# A minibinder at a tryptophan-bearing helical site

A tryptophan, offering the broad face of its indole ring, is the most distinctive residue of this site on a Retrotransposon Copia-like N-terminal domain-containing protein from a flowering plant. The binder is a helical miniprotein of 64 residues. Every structure and outcome here reflects a computational prediction, and none is a laboratory measurement.

Target sequence: MPSSSDQFENGTNPYYLHQSDSPGTVLVTQPLVSDNYNSWKRSMIKALSAKNKLGFVDGSLTAPDSTSTLFSSWTRANNMVNSWILNSVSKDIAASLLYHSTAAAIWKDLEDRFAQNNGPRIFQLKKKLSDLVQGSMSVTTYYTQLKIIWDELVSVRPFCTCLQCNCGGI

Starting binder: SKFEEIVEELIEEYKDLPPPELKEIVIAKAMVAAGLISDLFDELLSMSFEEIEETVERIIKELN

Predicted complex (target, then binder):
């Protein structure tokens, strides 16, 4: 069978870079600063989706093996998306992102830093957990109630995965 | 670890329960107890629920 070139459409090939695409392109009117993450994210998702590059930030377009014939194309597209993200954030934020090699890693870092703080909800859920007593519940009912609370705690928890900086995810 | 110590104590406390109920009550009680201990709470949130279940199942098998 011929390669994907016979079925190739510019709008469906996620590695394709249009002639007008440039690493200097600014995709959003307001750069990311400390308090506009949700608005910035919505704008960036729309822009990346329009360029068929959303897969680079949501993790669905991971790097092929370095020996693959697609690796060079993936790398160029990933680096283009990296440049777009770096140009869409303030200079201070951009400086802190330079060591990530993938658009997905940059996107995750920004999400971890700037997603809405759920501290009050975490406190409420910790209280619900500490107040959870079995009483007359069956073991299975008690277990299920615990799991409901725990699943919500996991969904709202802050993340820090850096093992080298001693931040510990406090 | 402190979580495993709590699990071991709970297994002894509830050892008369059938194995499916023993696993469930030990998980639930250990996680409630861990929620009262700040360092342990953060440790457990870094684990998937499946990893927590597997840890408890392993300890039950090791003690029985």
């Amino acid at each position: 069978m011929p390669s994907s070139s016979d079925q190739f459409e510019n709008g469906t090939n996620p590695y394709y870079l249009h002639q007008s695409d440039s690493p200097g392109t600014v995709l959003v009117t307001q750069p990311l600063v400390s308090d506009n993450y949700n608005s910035w994210k919505r704008s960036m998702i729309k822009a990346l989706s329009a360029k068929n590059k959303l897969g680079f930030v949501d993790g669905s377009l991971t790097a092929p093996d370095s020996t693959s014939t697609l690796f060079s194309s993936w790398t160029r597209a990933n680096n283009m998306v990296n440049s777009w993200i770096l140009n869409s954030v303030s200079k201070d934020i951009a400086a802190s992102l330079l060591y990530h090699s993938t658009a997905a890693a940059i996107w995750k870092d920004l999400e971890d830093r700037f997603a809405q703080n759920n501290g009050p909800r975490i406190f409420q859920l910790k209280k619900k957990l500490s107040d959870l007593v079995q009483g007359s519940m069956s073991v299975t009912t008690y277990y299920t109630q615990l799991k409901i609370i725990w699943d919500e705690l996991v969904s709202v928890r802050p993340f820090c995965t850096c093992l080298q900086c001693n931040c510990g995810g406090i | 670890s402190k979580f495993e110590e709590i699990v071991e104590e709970l297994i002894e406390e509830y050892k008369d329960l059938p194995p499916p109920e023993l696993k469930e009550i030990v998980i639930a009680k250990a996680m409630v107890a861990a929620g009262l201990i700040s360092d342990l709470f953060d440790e457990l949130l870094s684990m998937s629920f499946e990893e927590i279940e597997e840890t408890v199942e392993r300890i039950i098998k090791e003690l029985n």

On the target, W150 shares a helix with V139, T140, Y142, Y143, L146 and K147. A loop carries R157, and another helix supplies K126, L129 and S130. All mutations are in the binder, and each candidate is built from and compared with the current lead, initially the starting design.

## M31V

Binder M31, in helix 2, lies against target L146 and W150. Modeled with valine there, binding appears essentially unaffected, so the lead stands. V31 keeps both partners and adds L129, while binder F49 and I52 reach W150 and A28 leaves L146. Repacking seems to accommodate the smaller hydrophobic side chain.

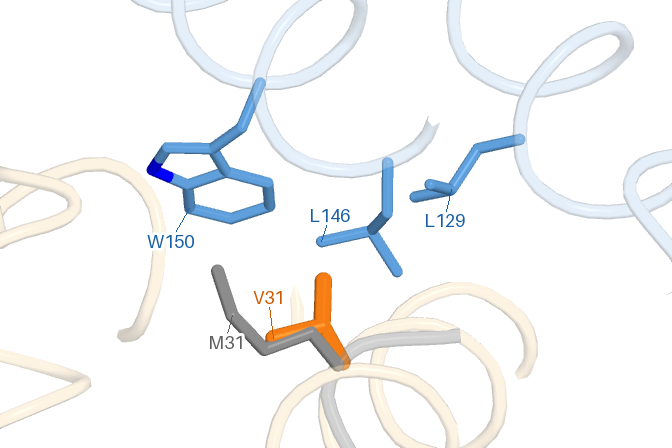
M31V beside target L129, L146 and W150, with the old side chain gray, the new one orange and target residues blue. Each close-up shows one of several predicted models, with close polar atoms joined by dashes; some don't hold up in repeat predictions, and the text doesn't count them.

## A28K/V32D

In helix 2, A28 sits against target Y142 and L146, and V32 grazes L129, L132, Y142 and L146. Predicted affinity falls below that of the current lead. No reliable binding arrangement emerges, plausibly because charged groups are costly to bury on so nonpolar a surface.

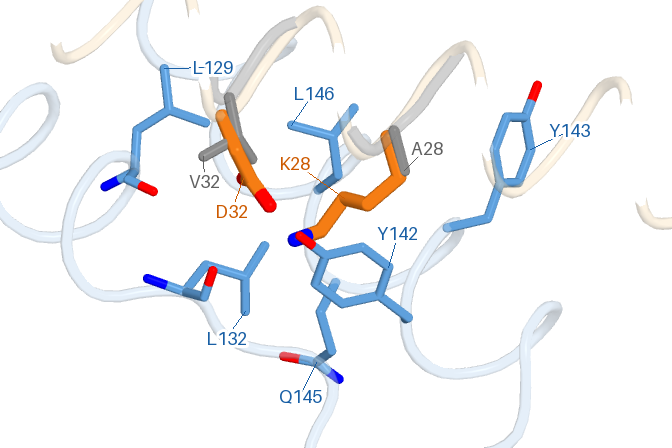
A28K/V32D laid onto the lead's pose, near target L129, Y142 and L146.

## L45A

L45, in helix 3, packs against target W150 and L153, and its backbone hydrogen-bonds to R157. Carrying alanine, the modeled complex appears about as stable as the current lead, which stays. A45 touches only R157, and several helix 2 contacts lapse. New ones may compensate: binder D42 forms a salt bridge with R157, V32 meets L146 and A34 meets W150.

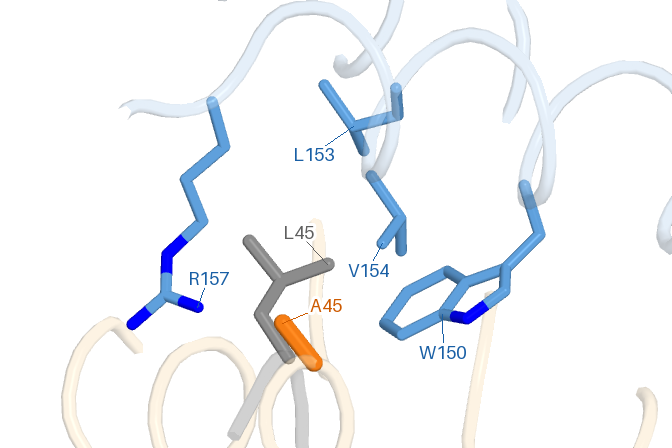
L45A with target W150, L153 and R157.

## E21M

E21, early in helix 2, rests on target V139. The modeled change to methionine appears to leave binding as it was and is not retained. M21 meets the same valine, suggesting that this contact depends on side-chain carbons more than on charge.

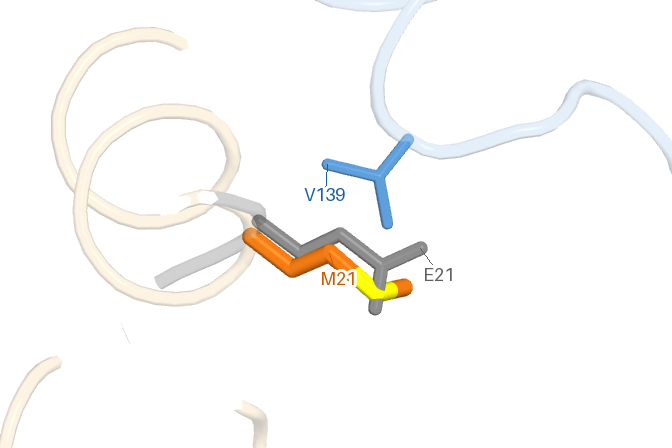
E21M next to target V139.

## I27E/E53R

Both positions address target Y143: I27 packs against it from helix 2, and E53 hydrogen-bonds to it from helix 4. Predicted affinity drops steeply relative to the current lead. The binder's placement becomes uncertain. Either a charge against the aromatic ring or the loss of a hydrogen-bond acceptor could be responsible.

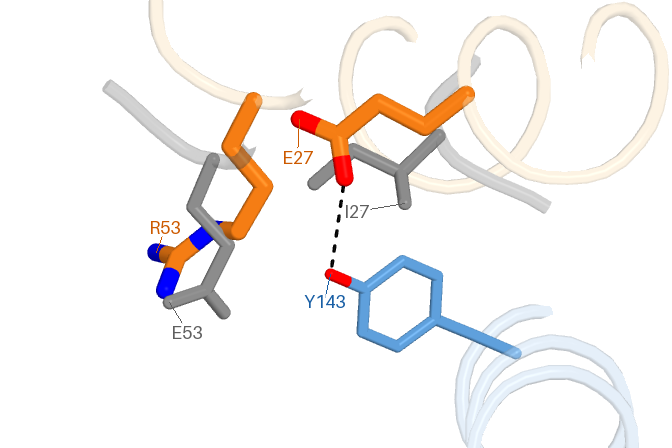
I27E/E53R around target Y143.

## E24I/V32I

E24, in helix 2, hydrogen-bonds to target T140 and leans on Y143, while V32 skims the patch around L146. With both as isoleucine, the predicted complex appears less stable than the current lead. Its geometry is unresolved. I24 cannot supply the side-chain hydrogen bond, though added bulk at 32 may also matter.

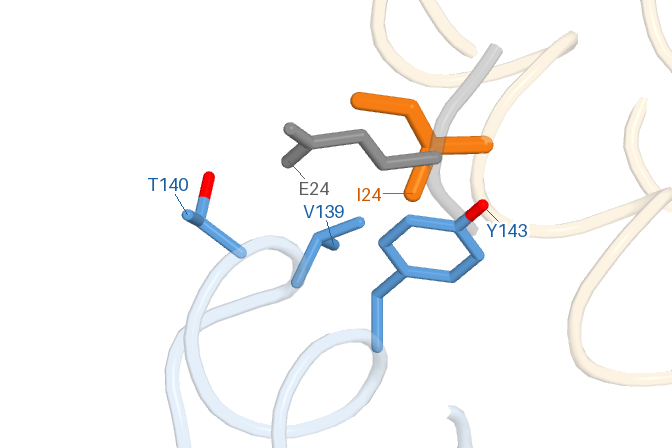
E24I near target V139, T140 and Y143.

## G35A/F41E

G35, in helix 2, only brushes target L129, whereas F41, in helix 3, packs against K126, W150 and L153. Modeled together, these mutations appear to enhance binding, and the candidate becomes the current lead.

A35 now rests on K126 and L129, and E41 forms salt bridges with K126 and R157. Binder V32 and A34 gain L146 and W150 respectively, while A28 and M31 leave L146 and L45 loses its backbone hydrogen bond. A carboxylate between basic residues may suit this spot better than a phenyl ring, and alanine favors a helix more than glycine does. Neither mutation can be credited alone.

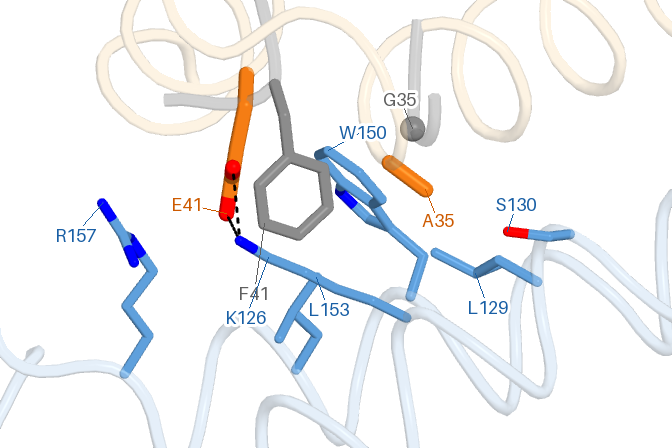
G35A/F41E among target K126, L129, W150 and R157.

## I27L/L45A

I27 contacts target Y143, and L45 now lies against W150, V154 and R157. Predicted affinity improves over the current lead, and both mutations are carried forward. L27 keeps Y143, A45 touches only R157, and binder M31 gains Y143, L146 and K147. The benefit may come from this closer seating of helix 2. L45A was neutral earlier, but in a different background, so I27L is not necessarily the cause.

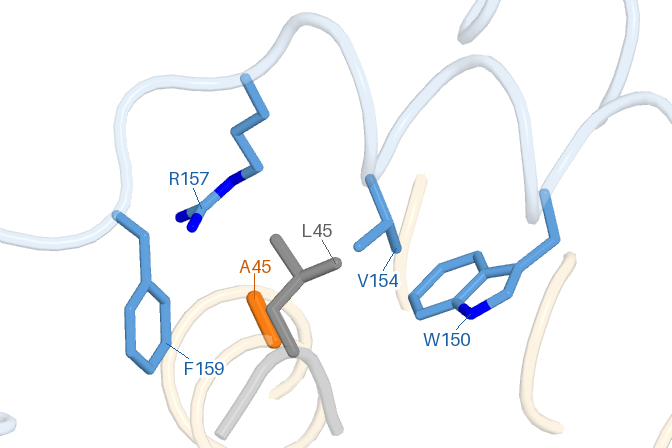
L45A with target W150, V154 and R157.

## L17F/E24D

L17, in a loop, makes marginal contact with target V139, and E24 hydrogen-bonds to T140 while packing on it and Y143. Carrying this pair, the modeled complex appears far less stable than the current lead. No dependable structure shows why. Aspartate's shorter reach and phenylalanine's bulk are both possible causes.

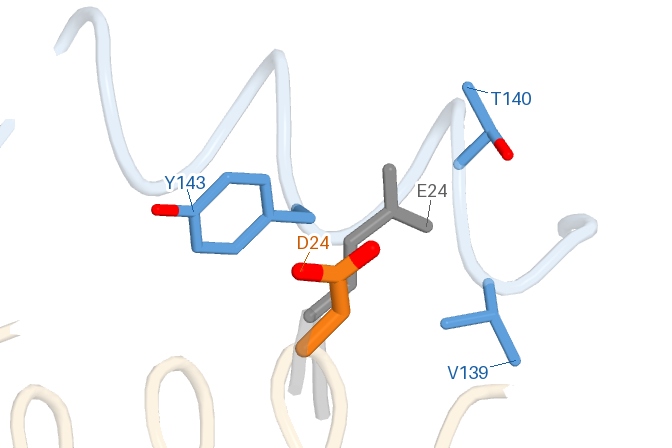
E24D near target V139, T140 and Y143.

## V32M/A45I

V32 now packs against target L146, and A45 against R157. Enlarging both appears to impair binding in the model. I45 adds W150, but M32 gives up L146 and merely grazes L129, L132 and Y142, while binder A35 loses K126. The larger side chains may disturb the seating of helix 2.

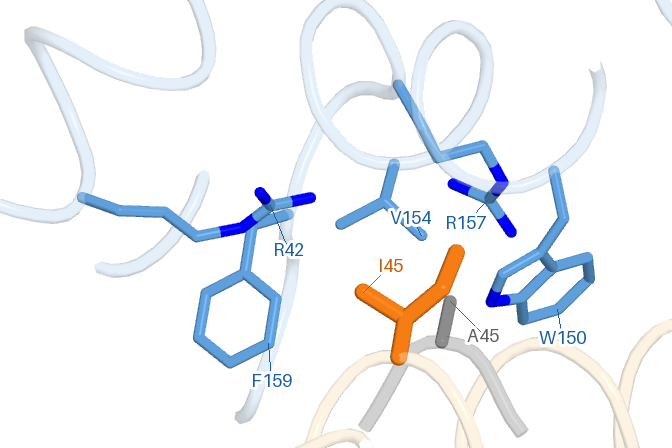
A45I with target W150, V154 and R157.

## E21R/E41N

E21 touches target V139, and E41 pairs with K126 and R157. Predicted affinity is greatly diminished against the current lead, and the docking is ill-defined. Neutral asparagine cannot form the salt bridges, a likely cost, although the charge reversal at 21 may contribute.

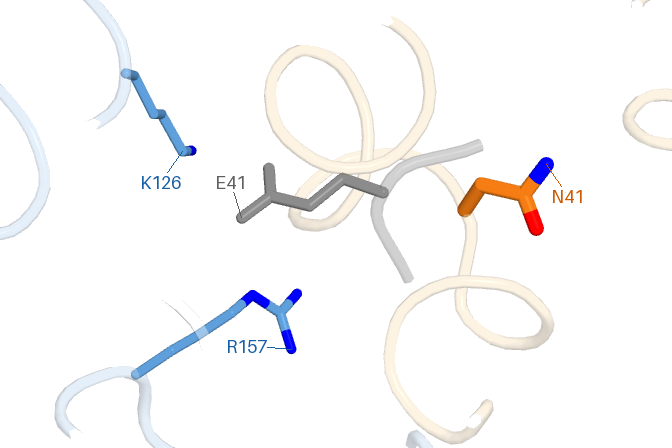
E41N laid onto the lead's pose, with target K126 and R157.

## A35K

A35 nestles against target K126 and L129. With lysine there, the predicted complex appears much less stable than the current lead. No convincing pose remains. A long, positive side chain probably crowds a spot suited to a methyl group and repels K126.

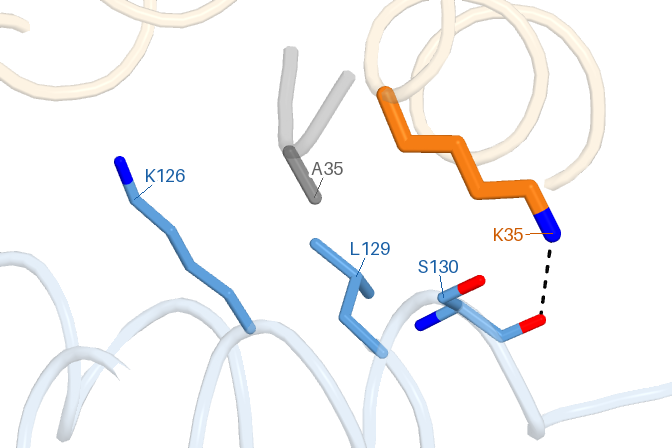
A35K facing target K126, L129 and S130.

## K29E/E53D

In the current lead, K29 of helix 2 only brushes target Y142, and E53 is similarly loose against Y143. The modeled pair appears to impair binding severely and yields no trustworthy arrangement. Such faint contacts do not explain so large an effect.

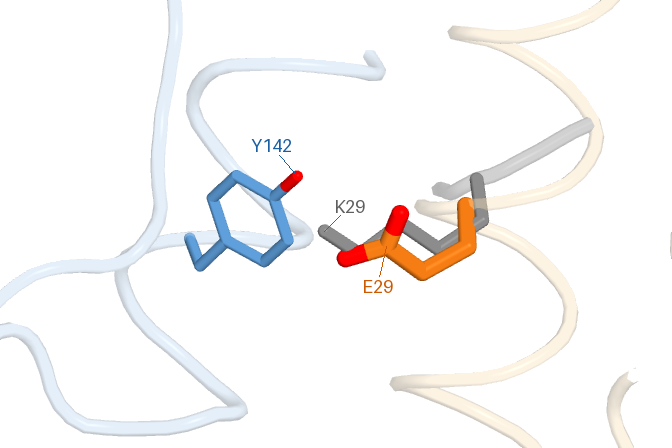
K29E beside target Y142.

## L44F

L44, in helix 3, packs against target W150. With phenylalanine, predicted affinity falls far below that of the current lead. The binder has no clear placement. Both residues are hydrophobic, so shape is the likely problem: a rigid ring may not fit where leucine meets the indole.

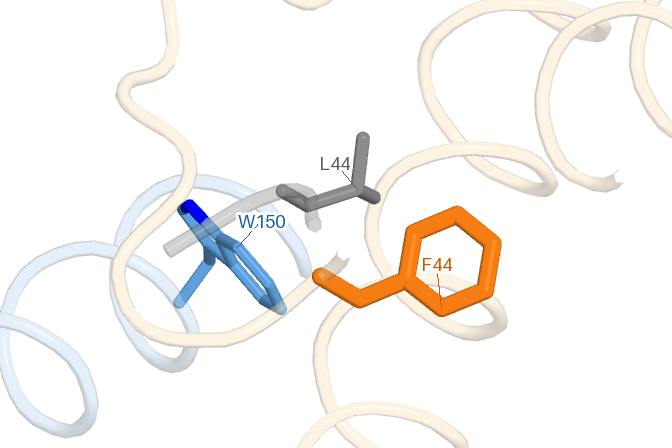
L44F laid onto the lead's pose, with target W150.

## E24D/L36Y

E24 engages target T140 and Y143, while L36, in helix 2, lightly touches S130. Carrying both mutations, the modeled complex appears far less stable than the current lead. Yet D24 keeps the T140 hydrogen bond and the Y143 contact, losing only its packing on T140, and Y36 both packs on and hydrogen-bonds to S130. These contacts leave the size of the loss unexplained. E24D has now appeared in two heavy predicted losses, though never alone.

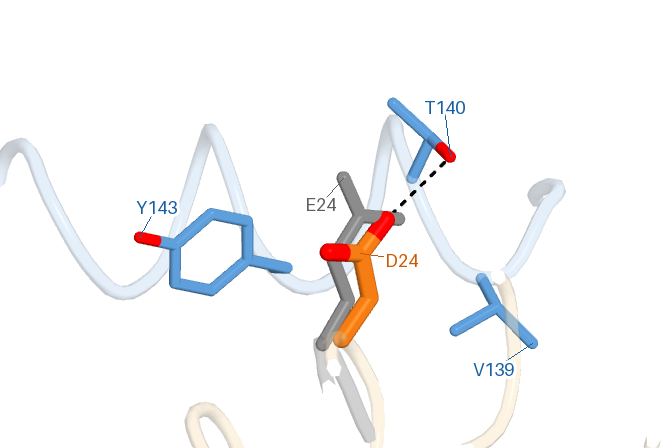
E24D with target V139, T140 and Y143.

## A28S/A45D

A28 lies against target Y142 and Y143, and A45 against R157. Modeling these polar replacements appears to weaken binding drastically, leaving the pose in doubt. Serine may bury an unsatisfied hydroxyl against the rings. Aspartate could attract R157, but it also adds charge near the binder's own E41 and D42.

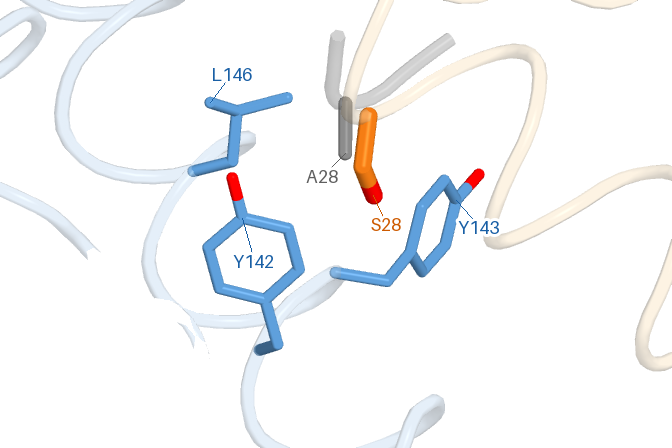
A28S near target Y142, Y143 and L146.

## E24V/F49P

E24 hydrogen-bonds to target T140, and F49, in helix 4, spans Y143, K147 and W150. Predicted affinity is sharply reduced from the current lead, with no credible complex to inspect. Valine lacks the hydrogen-bonding group, while proline removes a broad aromatic surface and may distort the helix.

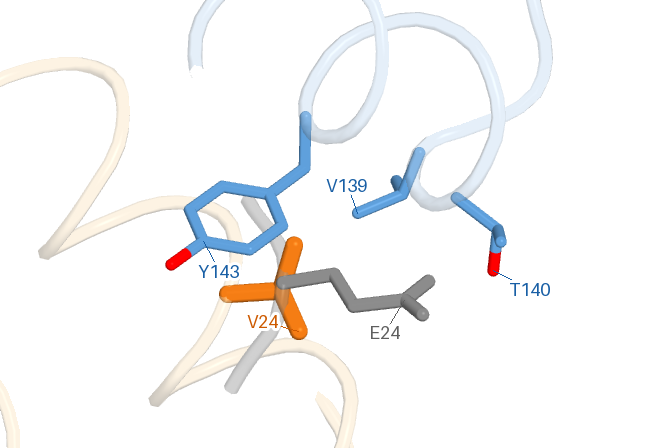
E24V near target V139, T140 and Y143.

## I25M

I25, in helix 2, packs against target V139 and Y142. Carrying methionine, the predicted complex appears more stable than the current lead and takes its place. M25 keeps both partners, and binder K29 now packs on Y142 and hydrogen-bonds to it. The flexible, unbranched side chain may let the neighboring helical turn settle against the tyrosine.

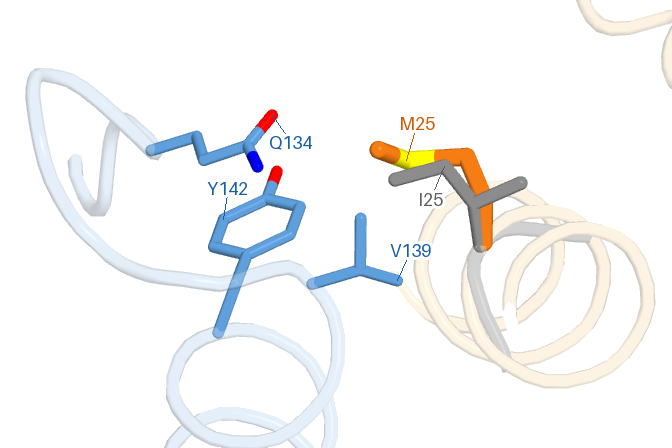
I25M with target Q134, V139 and Y142.

## The resulting design

The best design overall carries I25M/I27L/G35A/F41E/L45A. Its interface is modeled with confidence, and its predicted binding is far better than that of the starting design.

Final binder: SKFEEIVEELIEEYKDLPPPELKEMVLAKAMVAAALISDLEDELASMSFEEIEETVERIIKELN

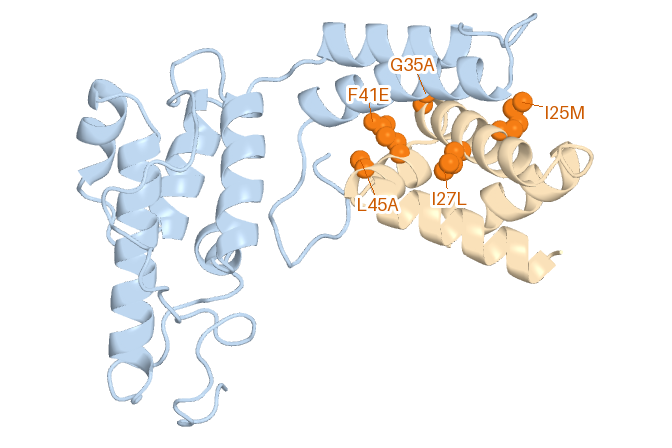
The whole final complex, with the target pale blue, the binder pale orange and side chains that differ from the start as orange spheres.

## What this target wants

The predictions favor a closely fitted nonpolar center. Binder M31, A34, L44 and F49 surround target W150, with V32 against L146. M25, L27 and A28 cover the stretch from V139 to Y143. Methionine is preferred to isoleucine at 25, and alanine serves at 35 and 45. There is some latitude, since valine at 31 and methionine at 21 are tolerated in the starting background.

Around that center, the models favor polar groups matched to their partners. Binder E41 pairs with target K126 and R157, D42 with R157, E24 with T140 and K29 with Y142. Every candidate that replaces E24 fares worse, although each also carries another mutation.

The clearest things to avoid are lysine at 35 and phenylalanine at 44, each predicted to be very damaging alone. Paired mutations also argue, less directly, against charged or polar groups at 27, 28 and 32, proline at 49, and loss of the acid at 41. On this surface, the predictions reward fit and well-placed charge more than added bulk.